The target was a winged helix-turn-helix domain-containing protein from Nitrogeniibacter aestuarii.

Target sequence: MTQTLKLSVRVFVDDTIALGPGKLSLLESIADNGSISAAARAMGMSYARAWRLVDDMNRCFKTPLVITASGGKHGGGARVTDEGRQMLSVYREMQARVREAAADGYARIQPLLREHTED

Starting minibinder: SKKKYPPPTSEEFIELAELVDKKLFEKLFAMLPDKNGIVTIALKDGSAIILEGKFEDQLKKLKKILGED

Folding the sequences together gives this model.
């Protein structure tokens, strides 16, 4: 059994999560895969769920983080905007700083955690 | 003269997308509304399902195509 510290940072606009681990992962997957459907498939997520996460993000920010297109030269697809890439960078930095700030507390918790012993 | 309809609301579009997830997800390339209210479901093989009209007609057509009634 492995001891781990799992941290989750969520930024809200009203009751909607504007940034969080799931939305961050989806942005990364869209950047890697070039469409919402391919990104969803890579993450084991339904298309409806992925589309809602994109819609939530684009509603929470002054400019869209993901641009979609139908038809045309390249068919349909999606790309992460410059603002979307900026948000990825900012979130990663925030997460790293939170992890650093939590390190002392986690070190004090670790010796109190039970280690699972397999028979 | 061609009749224009509003794009489906987010919740309406999600309802269509849930049906696509049930039957077409593995074949799906892209699914997007346009400003004239048309929803295009583009499949990986290059074919497409075109949903026109008001949301209720779009939903009814999609259910019929997918065998969902």
């Amino acid at each position: 059994m492995t001891q781990t510290l799992k941290l989750s940072v969520r930024v809200f606009v009203d009751d909607t999560i504007a940034l969080g681990p799931g939305k961050l992962s989806l942005l990364e997957s869209i950047a890697d895969n070039g469409s919402i459907s391919a990104a969803a498939r890579a993450m084991g997520m339904s298309y409806a769920r992925a589309w809602r996460l994109v819609d939530d993000m684009n509603r929470c920010f002054k400019t869209p983080l993901v641009i979609t297109a139908s038809g045309g030269k390249h068919g349909g697809g999606a790309r992460v905007t410059d603002e979307g890439r900026q948000m990825l960078s900012v979130y990663r930095e925030m997460q790293a700083r939170v992890r650093e700030a939590a390190a002392d507390g986690y070190a004090r918790i670790q010796p109190l955690l039970r280690e699972h012993t397999e028979d | 003269s061609k009749k224009k309809y509003p794009p489906p609301t987010s919740e309406e579009f999600i309802e269509l997308a849930e049906l696509v997830d049930k039957k077409l997800f593995e074949k799906l390339f892209a699914m997007l509304p346009d400003k004239n209210g048309i929803v295009t479901i583009a499949l990986k093989d290059g074919s497409a399902i075109i949903l026109e009209g008001k949301f209720e007609d779009q939903l009814k057509k999609l259910k019929k195509i997918l065998g969902e009634d």

All structures and binding effects described here came from computation, and none was measured.

## Mutant 1: L32I

L32, in the binder's first strand, lay against the target's T68 and S70. The L32I variant was predicted to bind the target far more avidly than the starting design, and it became the baseline. I32 rested on the target's G75 instead. Isoleucine's β-branched side chain favors strand geometry and may have steadied this segment, though the change in contacts alone did not explain so large a gain.

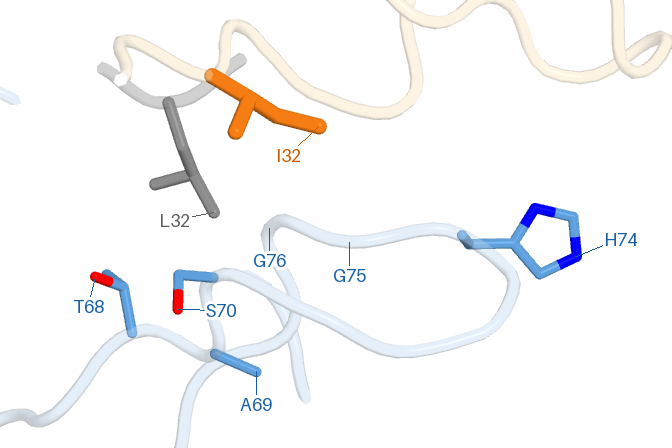
L32I near target residues T68, S70 and G75, with the old side chain in gray, the new one in orange and the target's residues in blue. These views use one predicted model apiece and draw its polar contacts as dashes; only those that persist from model to model count as bonds in the text.

## Mutant 2: I14D

I14, on the binder's first helix, packed against the target's W51 and R52. Following I14D, the target was expected to be bound far worse than by the baseline. The mutant could not be placed on the target reliably. Although aspartate can pair with arginine, it probably could not replace the hydrophobic cover that isoleucine gave the tryptophan ring.

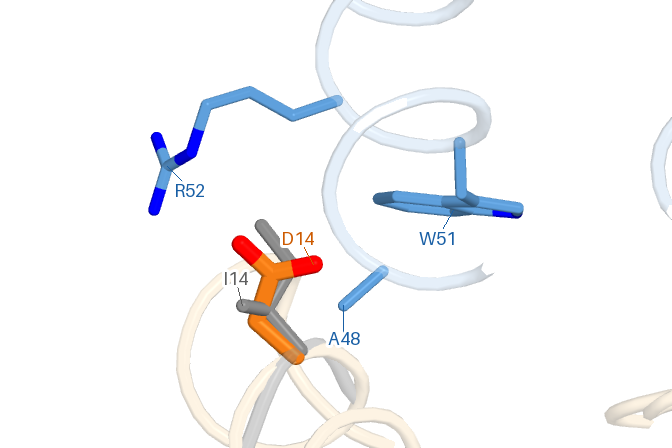
I14D, laid onto the baseline's pose, with target residues A48, W51 and R52.

## Mutant 3: S10N

The binder's S10, in the first helix, touched the target's W51 and hydrogen-bonded to D55 and R59. For predicted binding, S10N was roughly neutral, and serine was kept. N10 retained the contact with W51 and the bond to D55 but not the bond to R59, which suggested that this last one was dispensable.

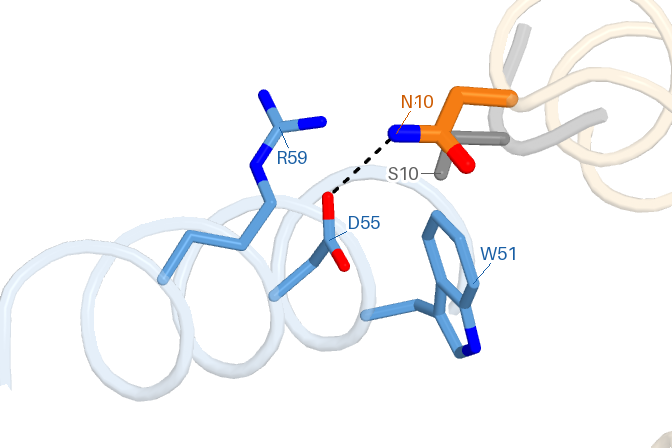
S10N with target residues W51, D55 and R59.

## Mutant 4: L28F

L28, in the loop before the binder's first strand, leaned on the target's Y47. In this binder, L28F sharply reduced modelled binding and was not kept. F28 touched the target's S37 as well as Y47, but the backbone of binder M31 lost its hydrogen bond to Y47. The larger, stiffer ring may have pushed the strand out of alignment with the tyrosine.

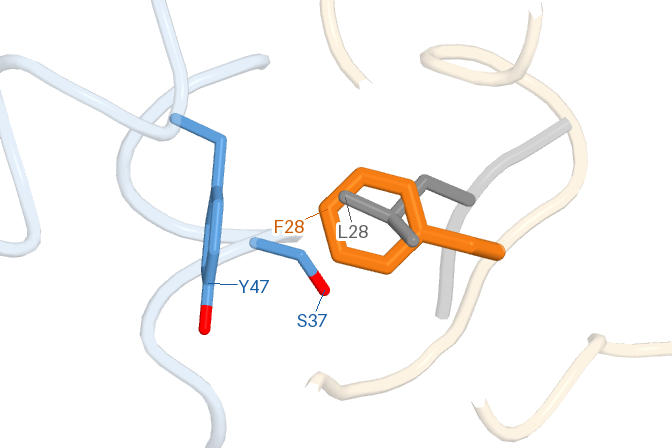
L28F with target residues S37 and Y47.

## Mutant 5: A17I

A17, on the binder's first helix, sat against the target's Y47 and A48. Predicted affinity for A17I was severely compromised, so alanine stayed. No dependable binding mode emerged. The helix probably approached the target so closely here that there was room for a methyl group but not for a branched side chain.

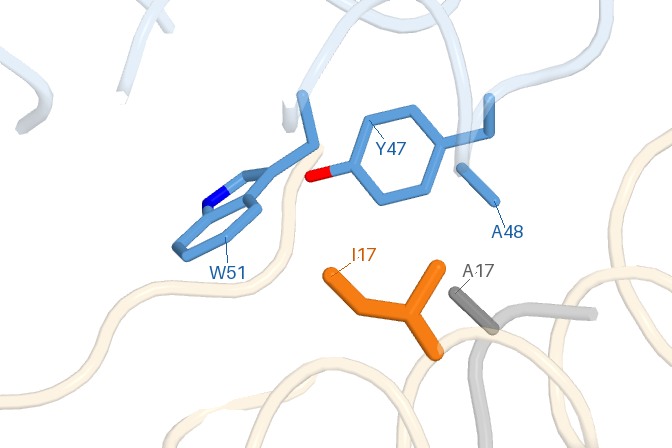
A17I with target residues Y47, A48 and W51.

## Mutant 6: E18Y

E18, next along the binder's helix, only grazed the target's A48. The E18Y variant was predicted to bind far less avidly than the baseline and was dropped. Its position on the target was uncertain. Glutamate may have helped through its helix propensity or a longer-range attraction to the target's R52, but its one faint contact did not account for the loss.

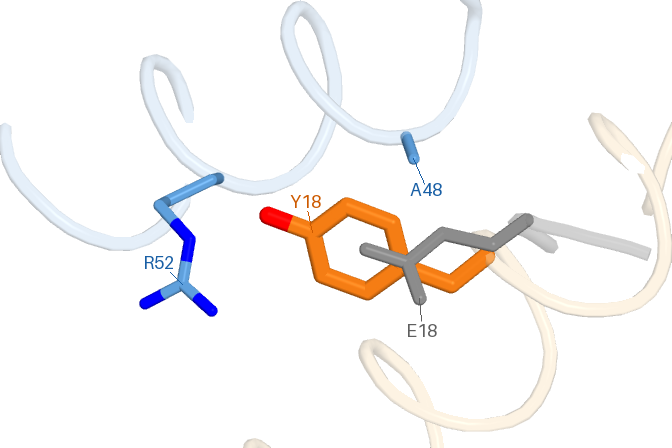
E18Y with target residues A48 and R52.

## Mutant 7: F25W

F25, at the end of the binder's first helix, packed against the target's R41 and S46, and its backbone hydrogen-bonded to R41. After F25W, the target was expected to be bound much more weakly, and the baseline stood. W25 kept both interactions with R41 but touched the target's Y47 in place of S46. The wider indole probably fitted less well in a space that suited a phenyl ring.

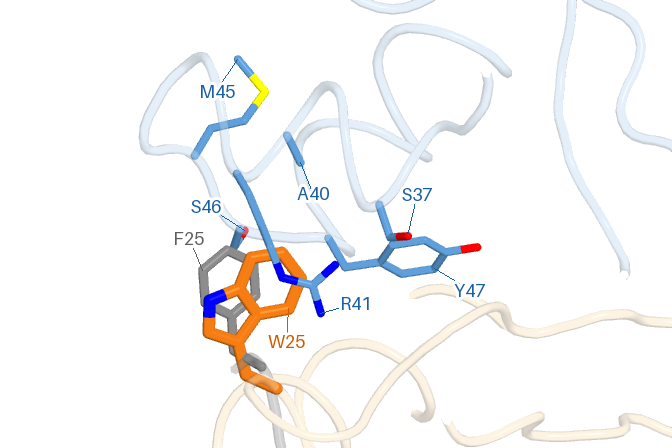
F25W with target residues S37, A40, R41, S46 and Y47.

## Mutant 8: M31L

M31, in the binder's first strand, lay against the target's Y47 and hydrogen-bonded to it through the backbone. M31L was computed to be about neutral for binding and was not adopted. L31 made the same contacts. A backbone bond needs no particular side chain, and a hydrophobic residue of similar size apparently served equally well for packing.

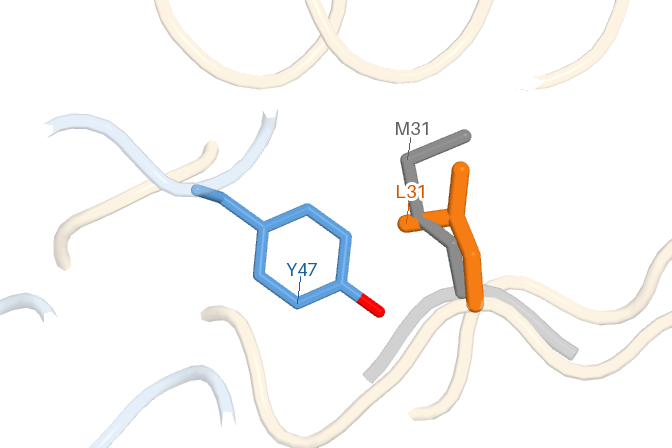
M31L with target residue Y47.

## Mutant 9: D21S

D21, on the binder's first helix, nestled against the target's S46 and Y47 and hydrogen-bonded to the backbone of Y47 and A48. D21S greatly reduced predicted binding, and aspartate was retained. The mutant had no well-defined pose. Y47 and A48 begin a target helix, where free backbone NH groups and a partial positive charge favor a carboxylate. Serine was probably too short, and lacked the charge, to cap that helix in the same way.

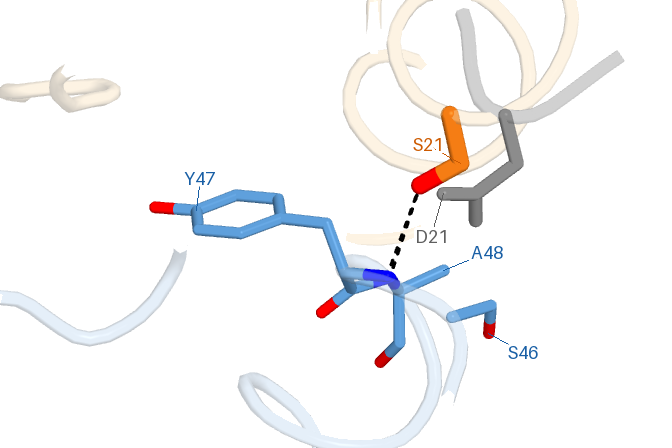
D21S with target residues S46, Y47 and A48.

## Mutant 10: D21F

The same binder aspartate, bonded to the backbone of the target's Y47 and A48, was next replaced by phenylalanine. Expected affinity for D21F was badly compromised, leaving the baseline unchanged. Again, no trustworthy pose was found. Phenylalanine cannot accept those hydrogen bonds, and the loss with both a small polar and a large nonpolar replacement pointed to a specific need for the carboxylate.

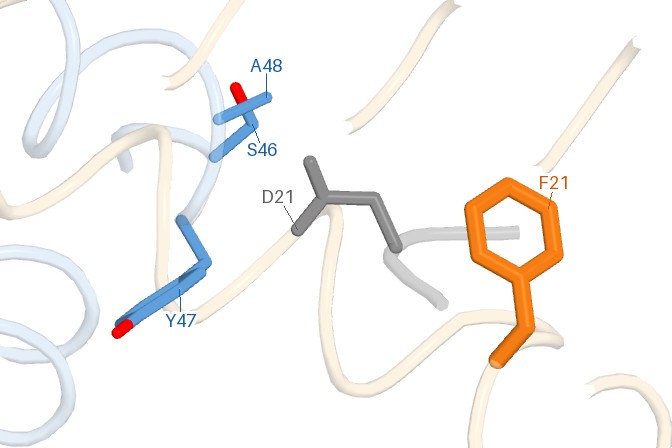
D21F, superposed on the baseline's pose, with target residues S46, Y47 and A48.

## Mutant 11: F13M

F13, on the binder's first helix, packed against the target's W51. The F13M variant was predicted to bind less avidly than the baseline and was set aside. M13 still reached W51, but the binder's S10 and I14 no longer did. Farther along, binder V20 picked up the target's Y47, and binder F25 moved from the target's S46 to S37. The rigid aromatic ring had probably helped hold the helix in place over the tryptophan.

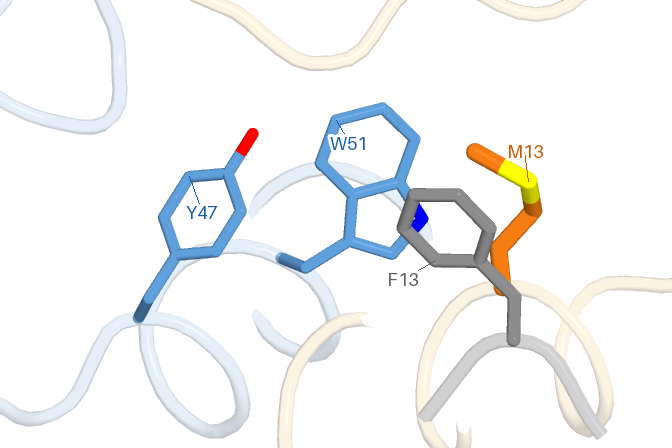
F13M with target residues Y47 and W51.

## Mutant 12: A42K

A42, in the binder's second strand, had no consistent contact with the target. Following A42K, the target was expected to be bound better, and the L32I/A42K design became the baseline. K42 hydrogen-bonded to the backbone of the target's K73 and G75. Lysine's length probably let its amino group reach carbonyls in this glycine-rich loop that were beyond the reach of alanine.

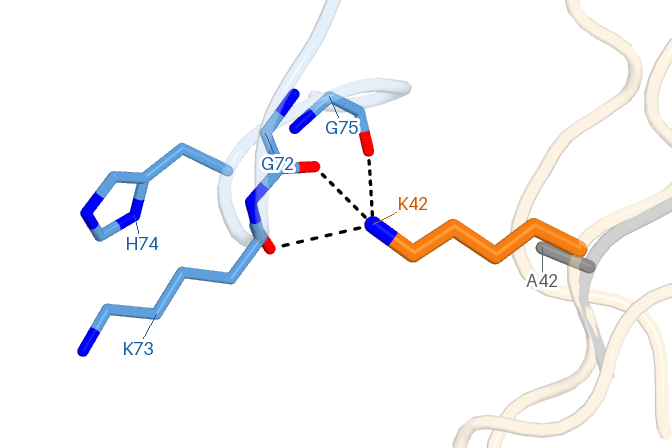
A42K with target residues G72, K73, H74 and G75.

## Mutant 13: I14D

I14D was tried again, now on the L32I/A42K baseline, where binder I14 still lay against the target's W51 and R52. For predicted binding, it was strongly detrimental and was discarded. As before, the complex could not be modelled with confidence. The added lysine apparently could not make up for placing a charge on the hydrophobic patch at W51.

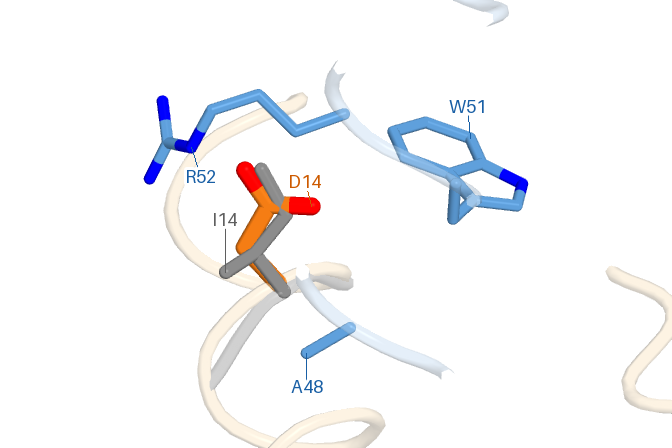
I14D, overlaid on the baseline's pose, with target residues A48, W51 and R52.

## Mutant 14: A30L

A30, in the binder's first strand, touched the target's G76. In this binder, A30L reduced modelled binding and was not carried forward. L30 lay against the target's S70 instead, and its neighbors shifted: binder F29 gained the target's G77, while binder I32 traded G76 for T68 and A69. Leucine seemed to rearrange the strand's contacts without adding any polar interaction to compensate.

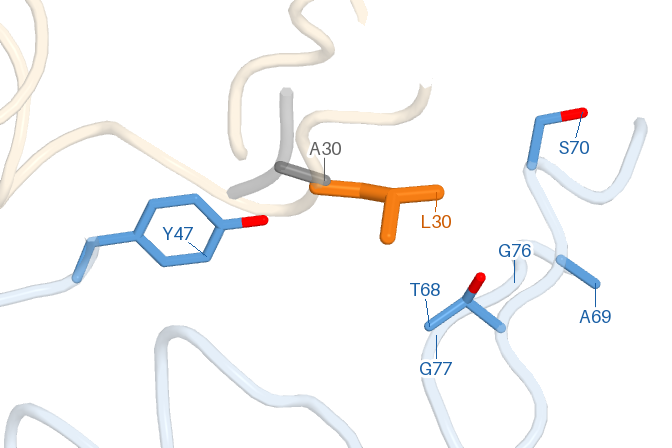
A30L with target residues T68, A69, S70, G76 and G77.

## Mutant 15: A17L

The binder's A17, tucked against the target's Y47 and A48, was this time changed to leucine. Predicted affinity for A17L was heavily compromised, and the baseline held. The mutant did not settle into a reliable pose. Since leucine suits helices well, bulk was a likelier cause than helix destabilization, consistent with the isoleucine result.

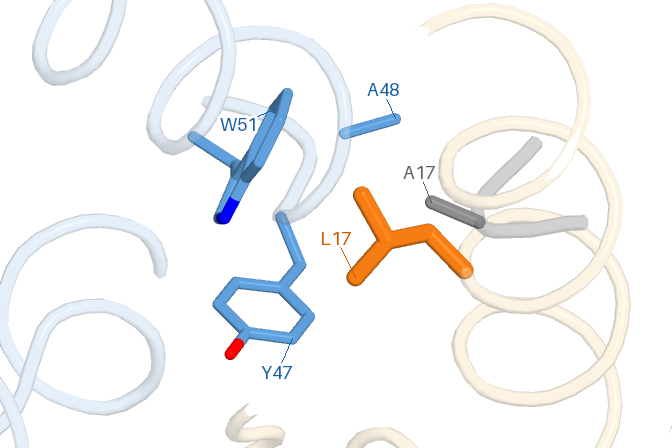
A17L with target residues Y47, A48 and W51.

## Mutant 16: A30E

The binder's A30, which rested on the target's G76, was replaced by glutamate. The A30E variant was predicted to bind more avidly than the baseline, and it took over as the baseline, carrying L32I/A30E/A42K.

E30 hydrogen-bonded to the target's I36 backbone and to Y47, and packed against I36, Y47, T68 and G77. Binder F25 and F29 gained the target's S37 and G77, respectively, while binder I32 lost G76. Because I36 begins another target helix, the carboxylate probably capped it much as binder D21 capped the helix at Y47. The contrast with leucine suggested that these hydrogen bonds mattered more than added size.

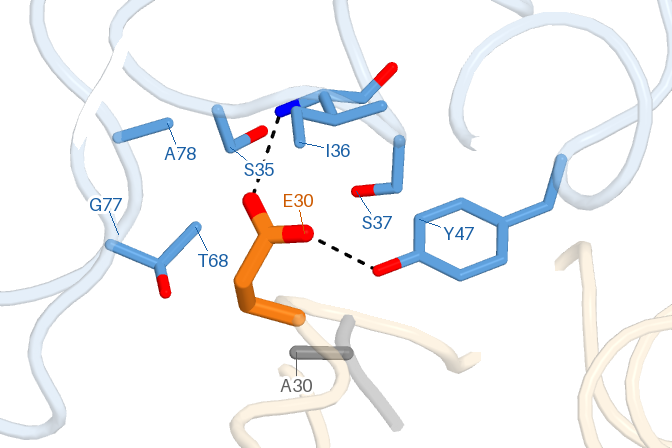
A30E with target residues I36, S37, Y47, T68 and G77.

## Mutant 17: E18W

The binder's helical E18, in only marginal contact with the target's A48, was changed to tryptophan. After E18W, the target was expected to be bound worse than by the baseline, so glutamate remained. W18 did pack against A48, but that contact seemingly failed to repay the loss of glutamate. Tyrosine had done more harm on an earlier baseline, so size alone did not explain the two results.

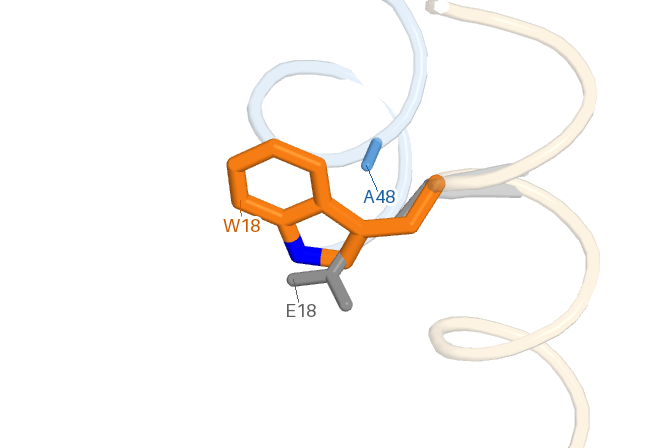
E18W with target residue A48.

## Mutant 18: L28K

In this baseline, the binder's loop residue L28 packed against the target's S37 and Y47, and its backbone hydrogen-bonded to S37 and R41. L28K was computed to be highly detrimental to binding and was rejected. No convincing pose was obtained. Lysine probably packed less well on Y47 and brought a positive charge near the target's R41. Together with L28F, this suggested a need for a compact aliphatic side chain.

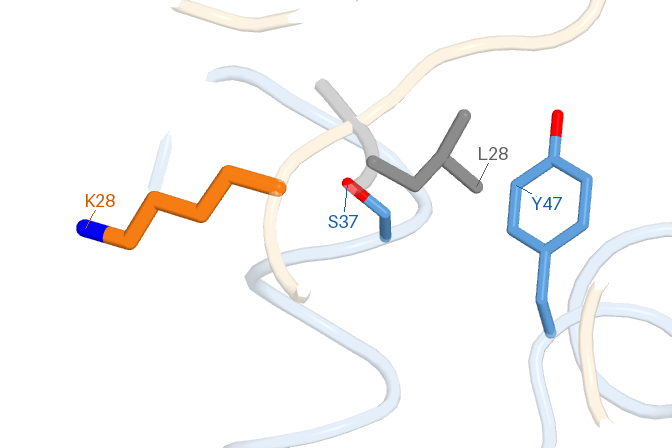
L28K with target residues S37 and Y47.

## Mutant 19: A17I

A17I was revisited on the L32I/A30E/A42K baseline, with binder A17 still against the target's Y47 and A48. It sharply reduced predicted binding and was not kept. This time a pose was found, with I17 touching the target's Y47, A48 and W51, and binder F29 gaining the target's S35. However, binder S10 lost its contact with the target's W51 and its bond to D55, and binder E11 lost its salt bridge to the target's R52. The extra bulk appeared to pry the start of the helix off the target.

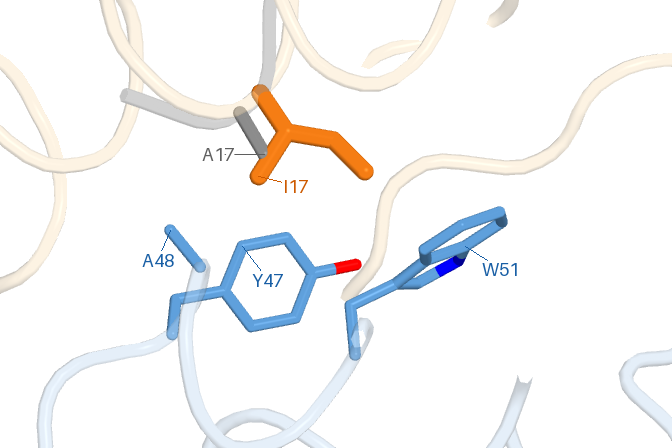
A17I with target residues Y47, A48 and W51.

## The best design and what the target favored

The best design carried L32I/A30E/A42K. It had a confidently modelled interface and was predicted to bind far better than the starting design.

Final sequence: SKKKYPPPTSEEFIELAELVDKKLFEKLFEMIPDKNGIVTIKLKDGSAIILEGKFEDQLKKLKKILGED

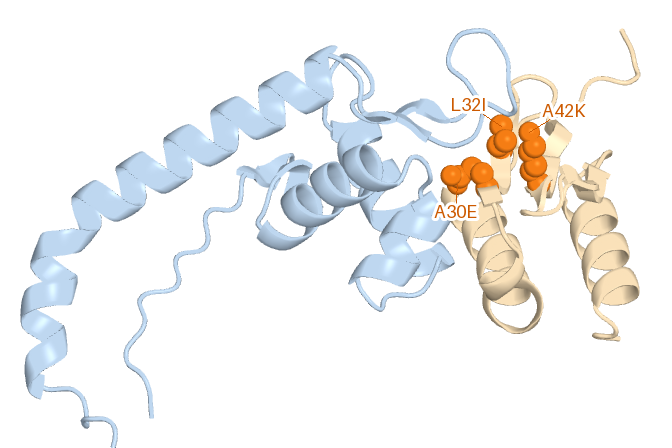
The whole final complex, with the target in pale blue, the binder in pale orange and the side chains that differ from the start as orange spheres.

The predictions favored a binder helix lying close along the target's Y47, A48, W51 and R52. Binder F13 and I14 supplied aromatic and aliphatic packing on W51, and position 17 needed to stay small. Binder position 10 accepted serine or asparagine, either of which bonded to the target's D55. Around the target's Y47, the models preferred phenylalanine at binder position 25 and leucine at 28, and accepted methionine or leucine at 31.

They also favored polar side chains that reached the target's backbone. Binder D21 and E30 each placed a carboxylate at the start of a target helix, at Y47 and A48 and at I36, respectively. Binder K42 reached the target's glycine-rich loop, bonding to the S70 backbone in the final model, beside binder I32 on A69 and S70. That isoleucine gave the largest predicted gain.

In the binder, the predictions argued against losing the carboxylate at 21 or the ring at 13, and against aspartate at 14, lysine at 28, aromatics at 18 and leucine at 30. They also disfavored extra bulk at 17, 25 and 28, even where the larger side chain touched more of the target.